A stretch of extended backbone poses a two-part chemical problem for a binder. Its amide groups need hydrogen-bond partners, while the side chains projecting from it need neighbours of suitable size and polarity. The site here, on a prephenate dehydratase from Pseudomonadota (possibly a single domain of it), offers such a strand, largely nonpolar, with loops and helices nearby.

Target sequence: MVLAKRNNSDEIKTVATHPAPQSLVAHQYDKIFANSNADAAVLCKAERADACITTLVAAKRYELNIVKKFGQVPMAFLLHSLKSAHHEAI

Starting minibinder, 68 residues: MNVFMKKNPEGIIVQMEGPIPELYKEVFKMSKKIDKKFPEFELDKIIFTADEELIAEIEEDYFDKEIN

Structure prediction before any mutation:
């Protein structure tokens, strides 16, 4: 997990983050909640936030500058799918 | 501990961040809640990871593939 921003050197006031890793946002910053770690990077790239909490992969994908590395942050995912009760057309 | 749930027509994803012992307990509790409330869905996988490549891959499969 990383704190990343656009290549400009502007002060950081707002930080986009998914709710799960939001504890990585320092107290002085305002949080903007994103739908994913990748979406947080998108919000930052689109100038909807000054910086973001995201994965290294997403920061590289959106060509963001890495300000700080937090290392590995433990997460858990529960992945559910539909039972075979119904096959819905798209 | 932070918990986030997203429900799509084809699946439910729950994402959690916190201390590993609490993650383990909360995953089990949330799985039971979802099985009762959304019986049309079944648990496929439980993934515990801090690997950013795996996290990004899960997000691409569930969040970034969907428009929005």
């Amino acid at each position: 997990m990383v704190l990343a921003k656009r290549n400009n050197s502007d002060e950081i006031k707002t930080v986009a983050t998914h709710p799960a890793p939001q504890s990585l946002v320092a107290h002085q910053y305002d949080k903007i909640f994103a739908n994913s770690n990748a979406d947080a990077a998108v919000l930052c790239k689109a100038e909807r936030a000054d910086a973001c909490i995201t994965t290294l992969v997403a920061a590289k994908r959106y060509e963001l500058n890495i300000v700080k590395k937090f290392g590995q942050v433990p997460m858990a995912f529960l992945l559910h799918s539909l039972k075979s009760a119904h096959h819905e057309a798209i | 501990m932070n918990v986030f749930m997203k429900k799509n027509p084809e699946g439910i994803i729950v994402q959690m961040e916190g201390p590993i012992p609490e993650l383990y307990k909360e995953v089990f509790k949330m799985s039971k809640k979802i099985d009762k409330k959304f019986p049309e869905f079944e648990l496929d996988k439980i993934i515990f990871t801090a690997d950013e490549e795996l996290i990004a891959e899960i997000e691409e499969d569930y969040f970034d593939k969907e428009i929005n």

The binder's second and third strands flank the target strand, pairing with its backbone along the stretch from M75 to K83. Every structure here is computed, and every verdict on binding comes from a prediction about the interface, with nothing measured. Each mutant carries one or two swaps in the binder and is compared with the reference, the best design so far.

What does L43F do in the binder's third strand? It is expected to make little difference. Leucine rests against target L78 and H80, whereas phenylalanine keeps only L78. Binder M30 and S31 also come to touch L78, which may compensate. The starting design remains the reference.

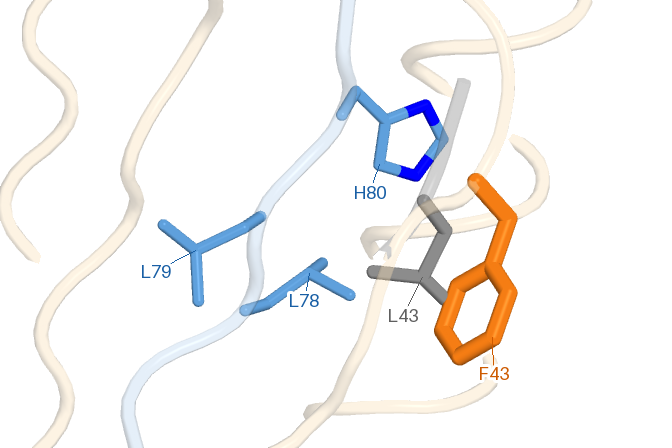
L43F beside target L78, L79 and H80, with the old side chain gray, the new one orange and target residues blue. Each close-up shows one of several predicted models, with close polar atoms joined by dashes; only those that persist from model to model count as bonds in the text.

How do L43A and D64F fare together? Predicted binding is about level, so neither is kept. Alanine retains target H80 and gives up L78, which binder M30 and S31 again reach. Loop residue D64 only grazes target S36, and phenylalanine there finds no lasting partner.

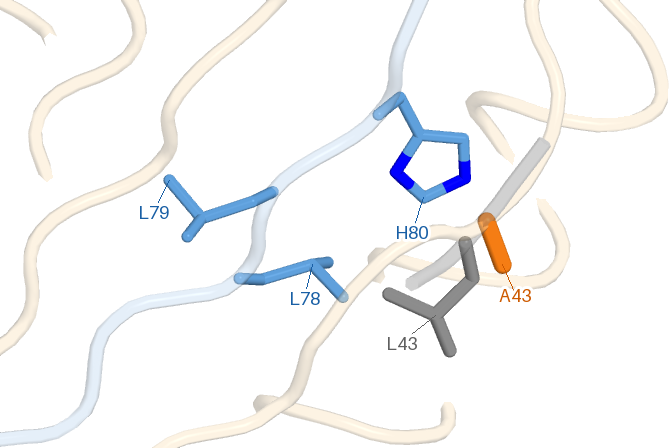
L43A with target L78, L79 and H80.

Does D44N matter? No real change is expected, and the reference stands. In the third strand, asparagine repeats aspartate's backbone pairing with target L79 and its hydrogen bond to S81, suggesting that the negative charge is dispensable.

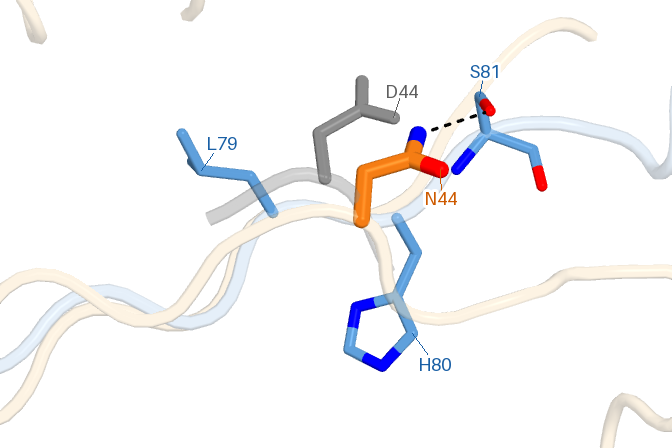
D44N with target L79, H80 and S81.

What about L43M? This mutant is expected to match the reference and is set aside. Methionine, flexible and nonpolar, keeps target H80, while binder M30 and S31 take up the contact with L78.

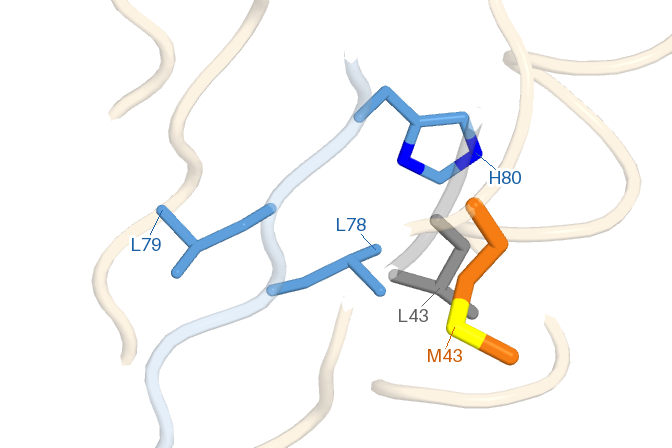
L43M near target L78, L79 and H80.

And L43N? It is expected to hurt badly and is rejected. The complex has no reliable predicted arrangement, so new contacts cannot be read. Asparagine is close to leucine in size, and nonpolar residues both larger and smaller are tolerated, so the likely trouble is a polar amide shielded from water beside target L78.

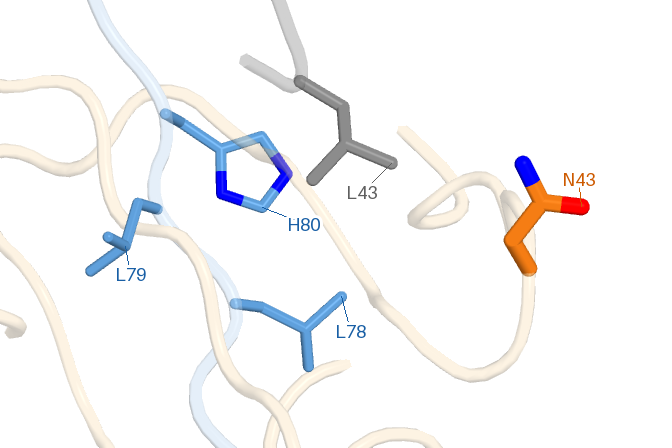
L43N laid onto the reference's pose, with target L78, L79 and H80.

What comes of A56D, in the binder's second helix? The swap is expected to help, and this mutant becomes the reference. Alanine touches target V57, but aspartate lies against T55 and hydrogen-bonds to it. Giving that threonine a polar partner plausibly explains the gain, although contacts also shift elsewhere, including a new bond from binder N2 to target S23.

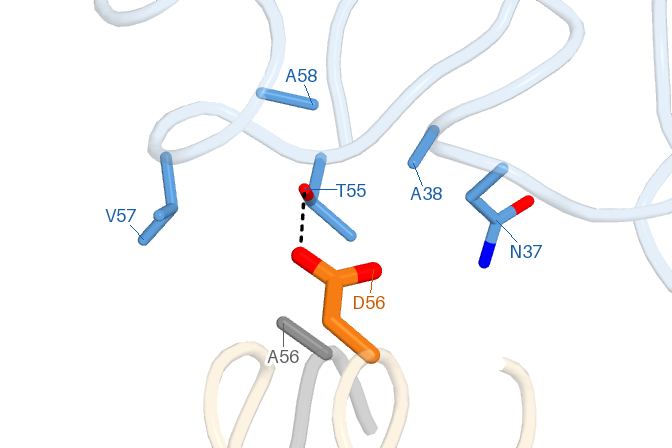
A56D among target N37, A38, T55, V57 and A58.

What happens with F4Y and E17A combined? Together they are expected to help, and both join A56D in the reference. In the first strand, tyrosine covers target H18 and P19 just as phenylalanine does. In the second, alanine gives up glutamate's hydrogen bond to target S23 and its contact with V73, keeps A20 and M75, and adds P21. A methyl group may suit this mostly nonpolar spot, but neither swap is tested alone, so the credit cannot be divided.

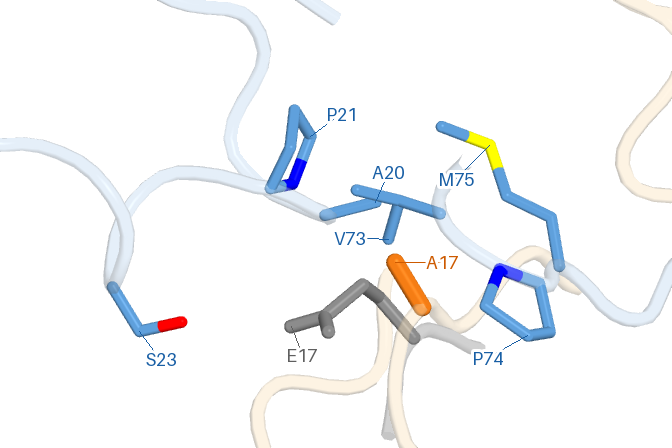
E17A with target A20, P21, S23, V73, P74 and M75.

How does A17F compare? It is expected to hurt a great deal, so alanine stays. The ring adds target L24 and V73 to alanine's contacts, yet binder M16 loses target A76 and binder A50 loses its hydrogen bond to Q72. A rigid, bulky group probably crowds the strand pairing. Touching more residues need not mean fitting better.

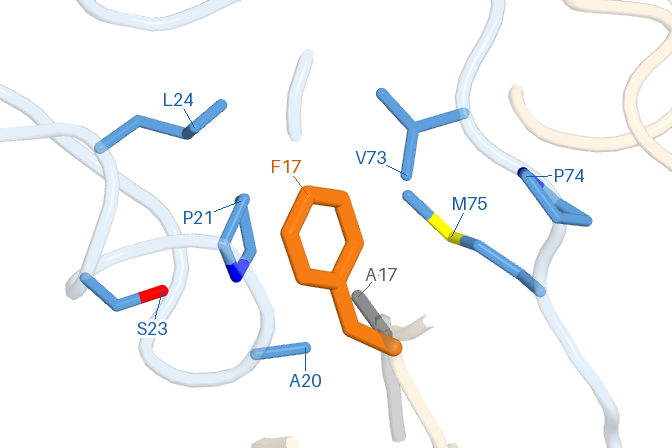
A17F with target A20, P21, S23, L24, V73, P74 and M75.

What does G18W do in the loop after the second strand? This one is expected to hurt and is dropped. The backbone bond to target P74 survives, but the indole gains no contact, and binder V14 and M16 lose their side-chain contacts with target L78 and A76. The loop may depend on glycine's small size or backbone freedom.

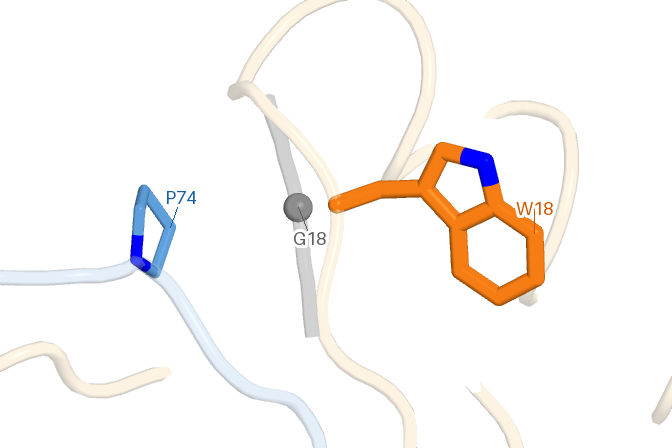
G18W next to target P74.

Is anything changed by A50S? The prediction hardly moves, and alanine is retained. Both residues in this loop hydrogen-bond to target Q72 through the backbone. Serine also leans against Q72, to no evident benefit.

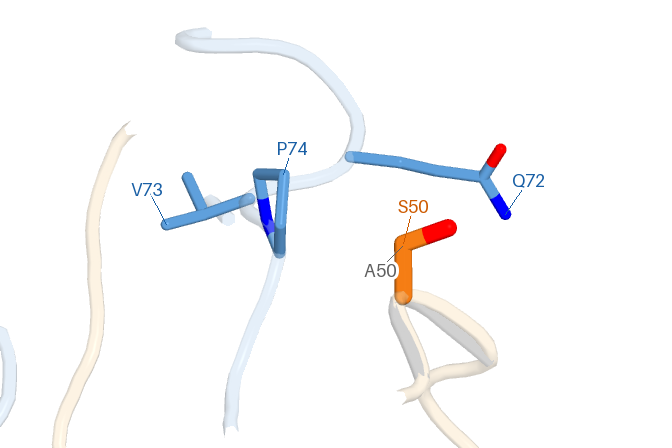
A50S with target Q72, V73 and P74.

Where does I20V leave the design? Predicted binding stays about where it is, as does the reference. Either branched side chain in the first helix meets the ring of target P74, so isoleucine's extra carbon seems unnecessary.

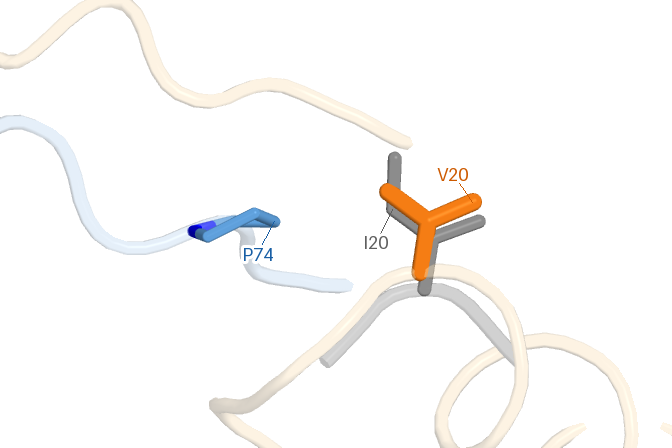
I20V next to target P74.

What is the effect of D44Y with D56H? The pair is expected to be neutral and is not adopted. Tyrosine keeps the backbone pairing with target L79, but trades aspartate's hydrogen bonds to S81 for contact along L79, H80 and S81. Histidine preserves a hydrogen bond to target T55 and also reaches N37, A38 and V57. That bond may matter more than charge at binder position 56, though opposing effects of the swaps could cancel.

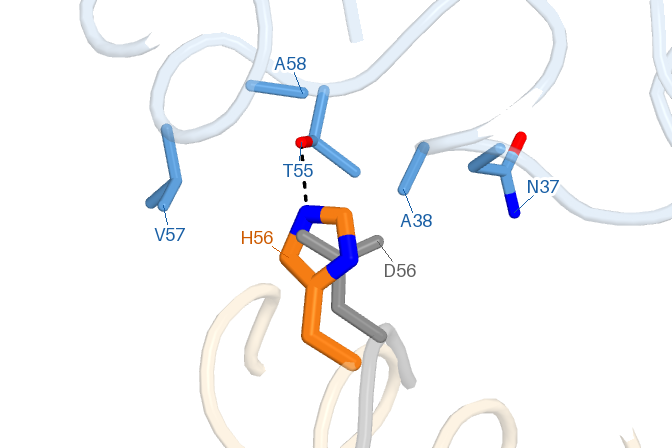
D56H among target N37, A38, T55, V57 and A58.

How about M16L with K45F? Neither gain nor loss is expected, leaving the reference unchanged. Leucine maintains the second strand's backbone bond to target A76 but loses methionine's side-chain contact with it. In the third strand, phenylalanine pairs with and lies against target L79, as lysine does.

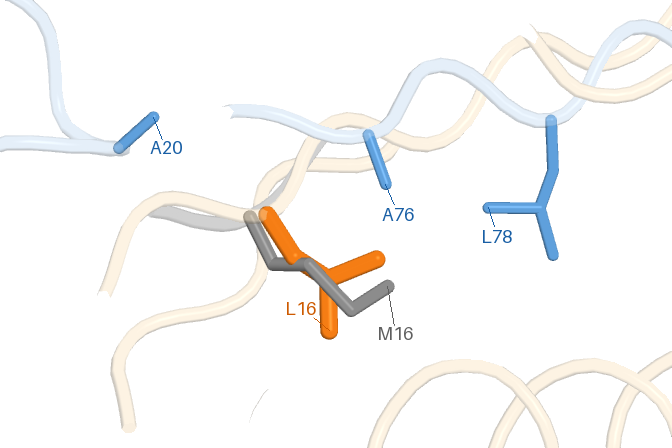
M16L with target A20, A76 and L78.

Does F41Y alter things? It is expected to bind much like the reference and is not kept. Both rings sit against target S81 and L82 from the third strand, and the added hydroxyl finds no target partner.

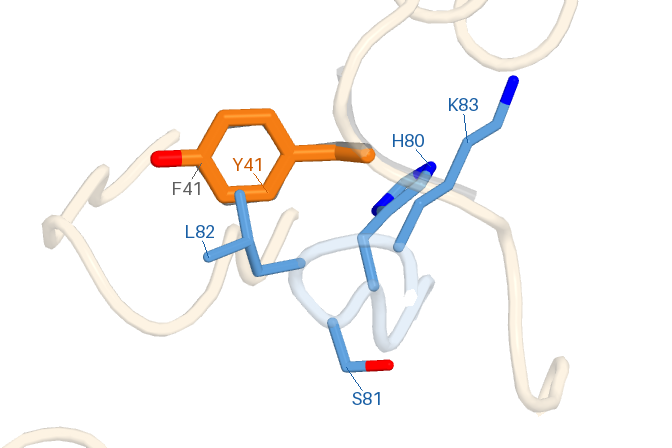
F41Y with target H80, S81, L82 and K83.

What follows from F63Y, in the loop after the second helix? It is expected to help, and the reference takes it up. Tyrosine rests against target H18 as phenylalanine does, with no new hydrogen bond, so the contacts leave the gain unexplained. A hydroxyl might simply suit a partly exposed ring.

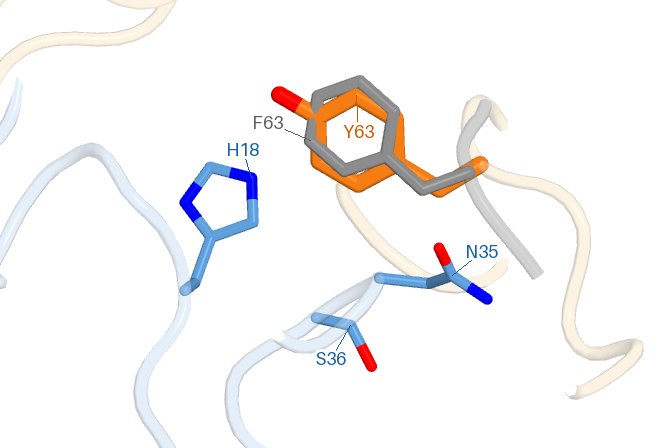
F63Y with target H18, N35 and S36.

What does D44I bring? No appreciable change is expected, so aspartate stays. Isoleucine loses the hydrogen bonds to target S81 and instead nestles against H80 and S81. The backbone pairing with L79 persists, as in every variant here, and is probably this position's main contribution.

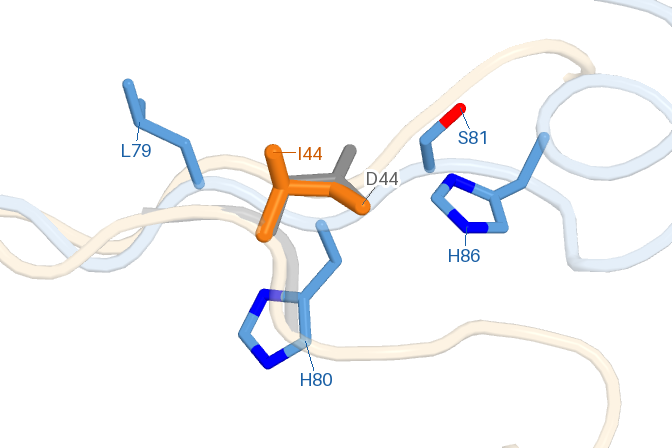
D44I with target L79, H80, S81 and H86.

How does K45E fare? Reversing the charge is expected to have little effect, and the reference holds. Glutamate keeps lysine's backbone bond and side-chain contact with target L79. A leucine has no charge to complement, and either side chain can presumably offer it a carbon stem.

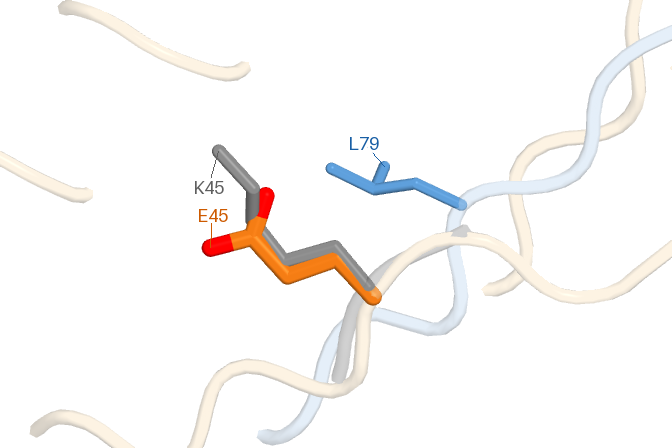
K45E next to target L79.

The best design overall carries F4Y, E17A, A56D and F63Y. It is predicted to bind far better than the starting design, and its modelled interface is a confident one.

Final sequence: MNVYMKKNPEGIIVQMAGPIPELYKEVFKMSKKIDKKFPEFELDKIIFTADEELIDEIEEDYYDKEIN

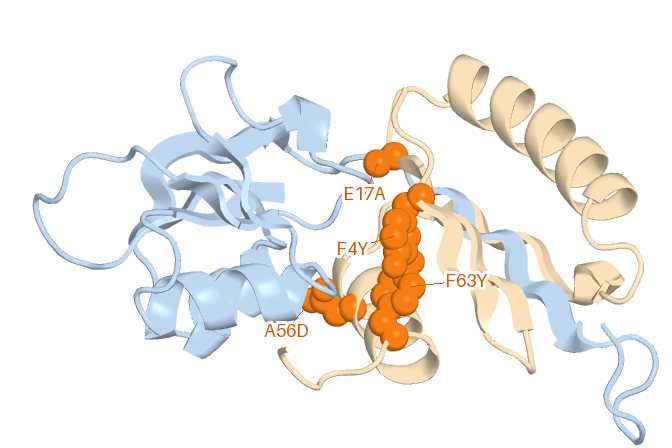
The final complex, with the target pale blue, the binder pale orange and side chains that differ from the start as orange spheres.

For this target, the predictions favor a binder that pairs with both edges of the central strand. Binder residues 10, 12, 14, 16 and 18 supply backbone bonds on one side, and 40, 42, 44, 45, 47 and 49 on the other. Nonpolar side chains cover the faces, with binder V14, V27 and L43 around target L78, and I55 and I58 against target F77. Binder position 43 accepts nonpolar residues of varied size, while 44 and 45 tolerate quite different chemistries.

Around that core, the predictions favor a hydrogen-bond partner for target T55 at binder position 56, glycine at 18, and a branched nonpolar residue at 20 against target P74. They also favor tyrosine at binder position 63 beside target H18 and, as a pair, tyrosine at 4 with alanine at 17. They weigh against a polar amide at 43 and bulky aromatic rings at 17 or 18.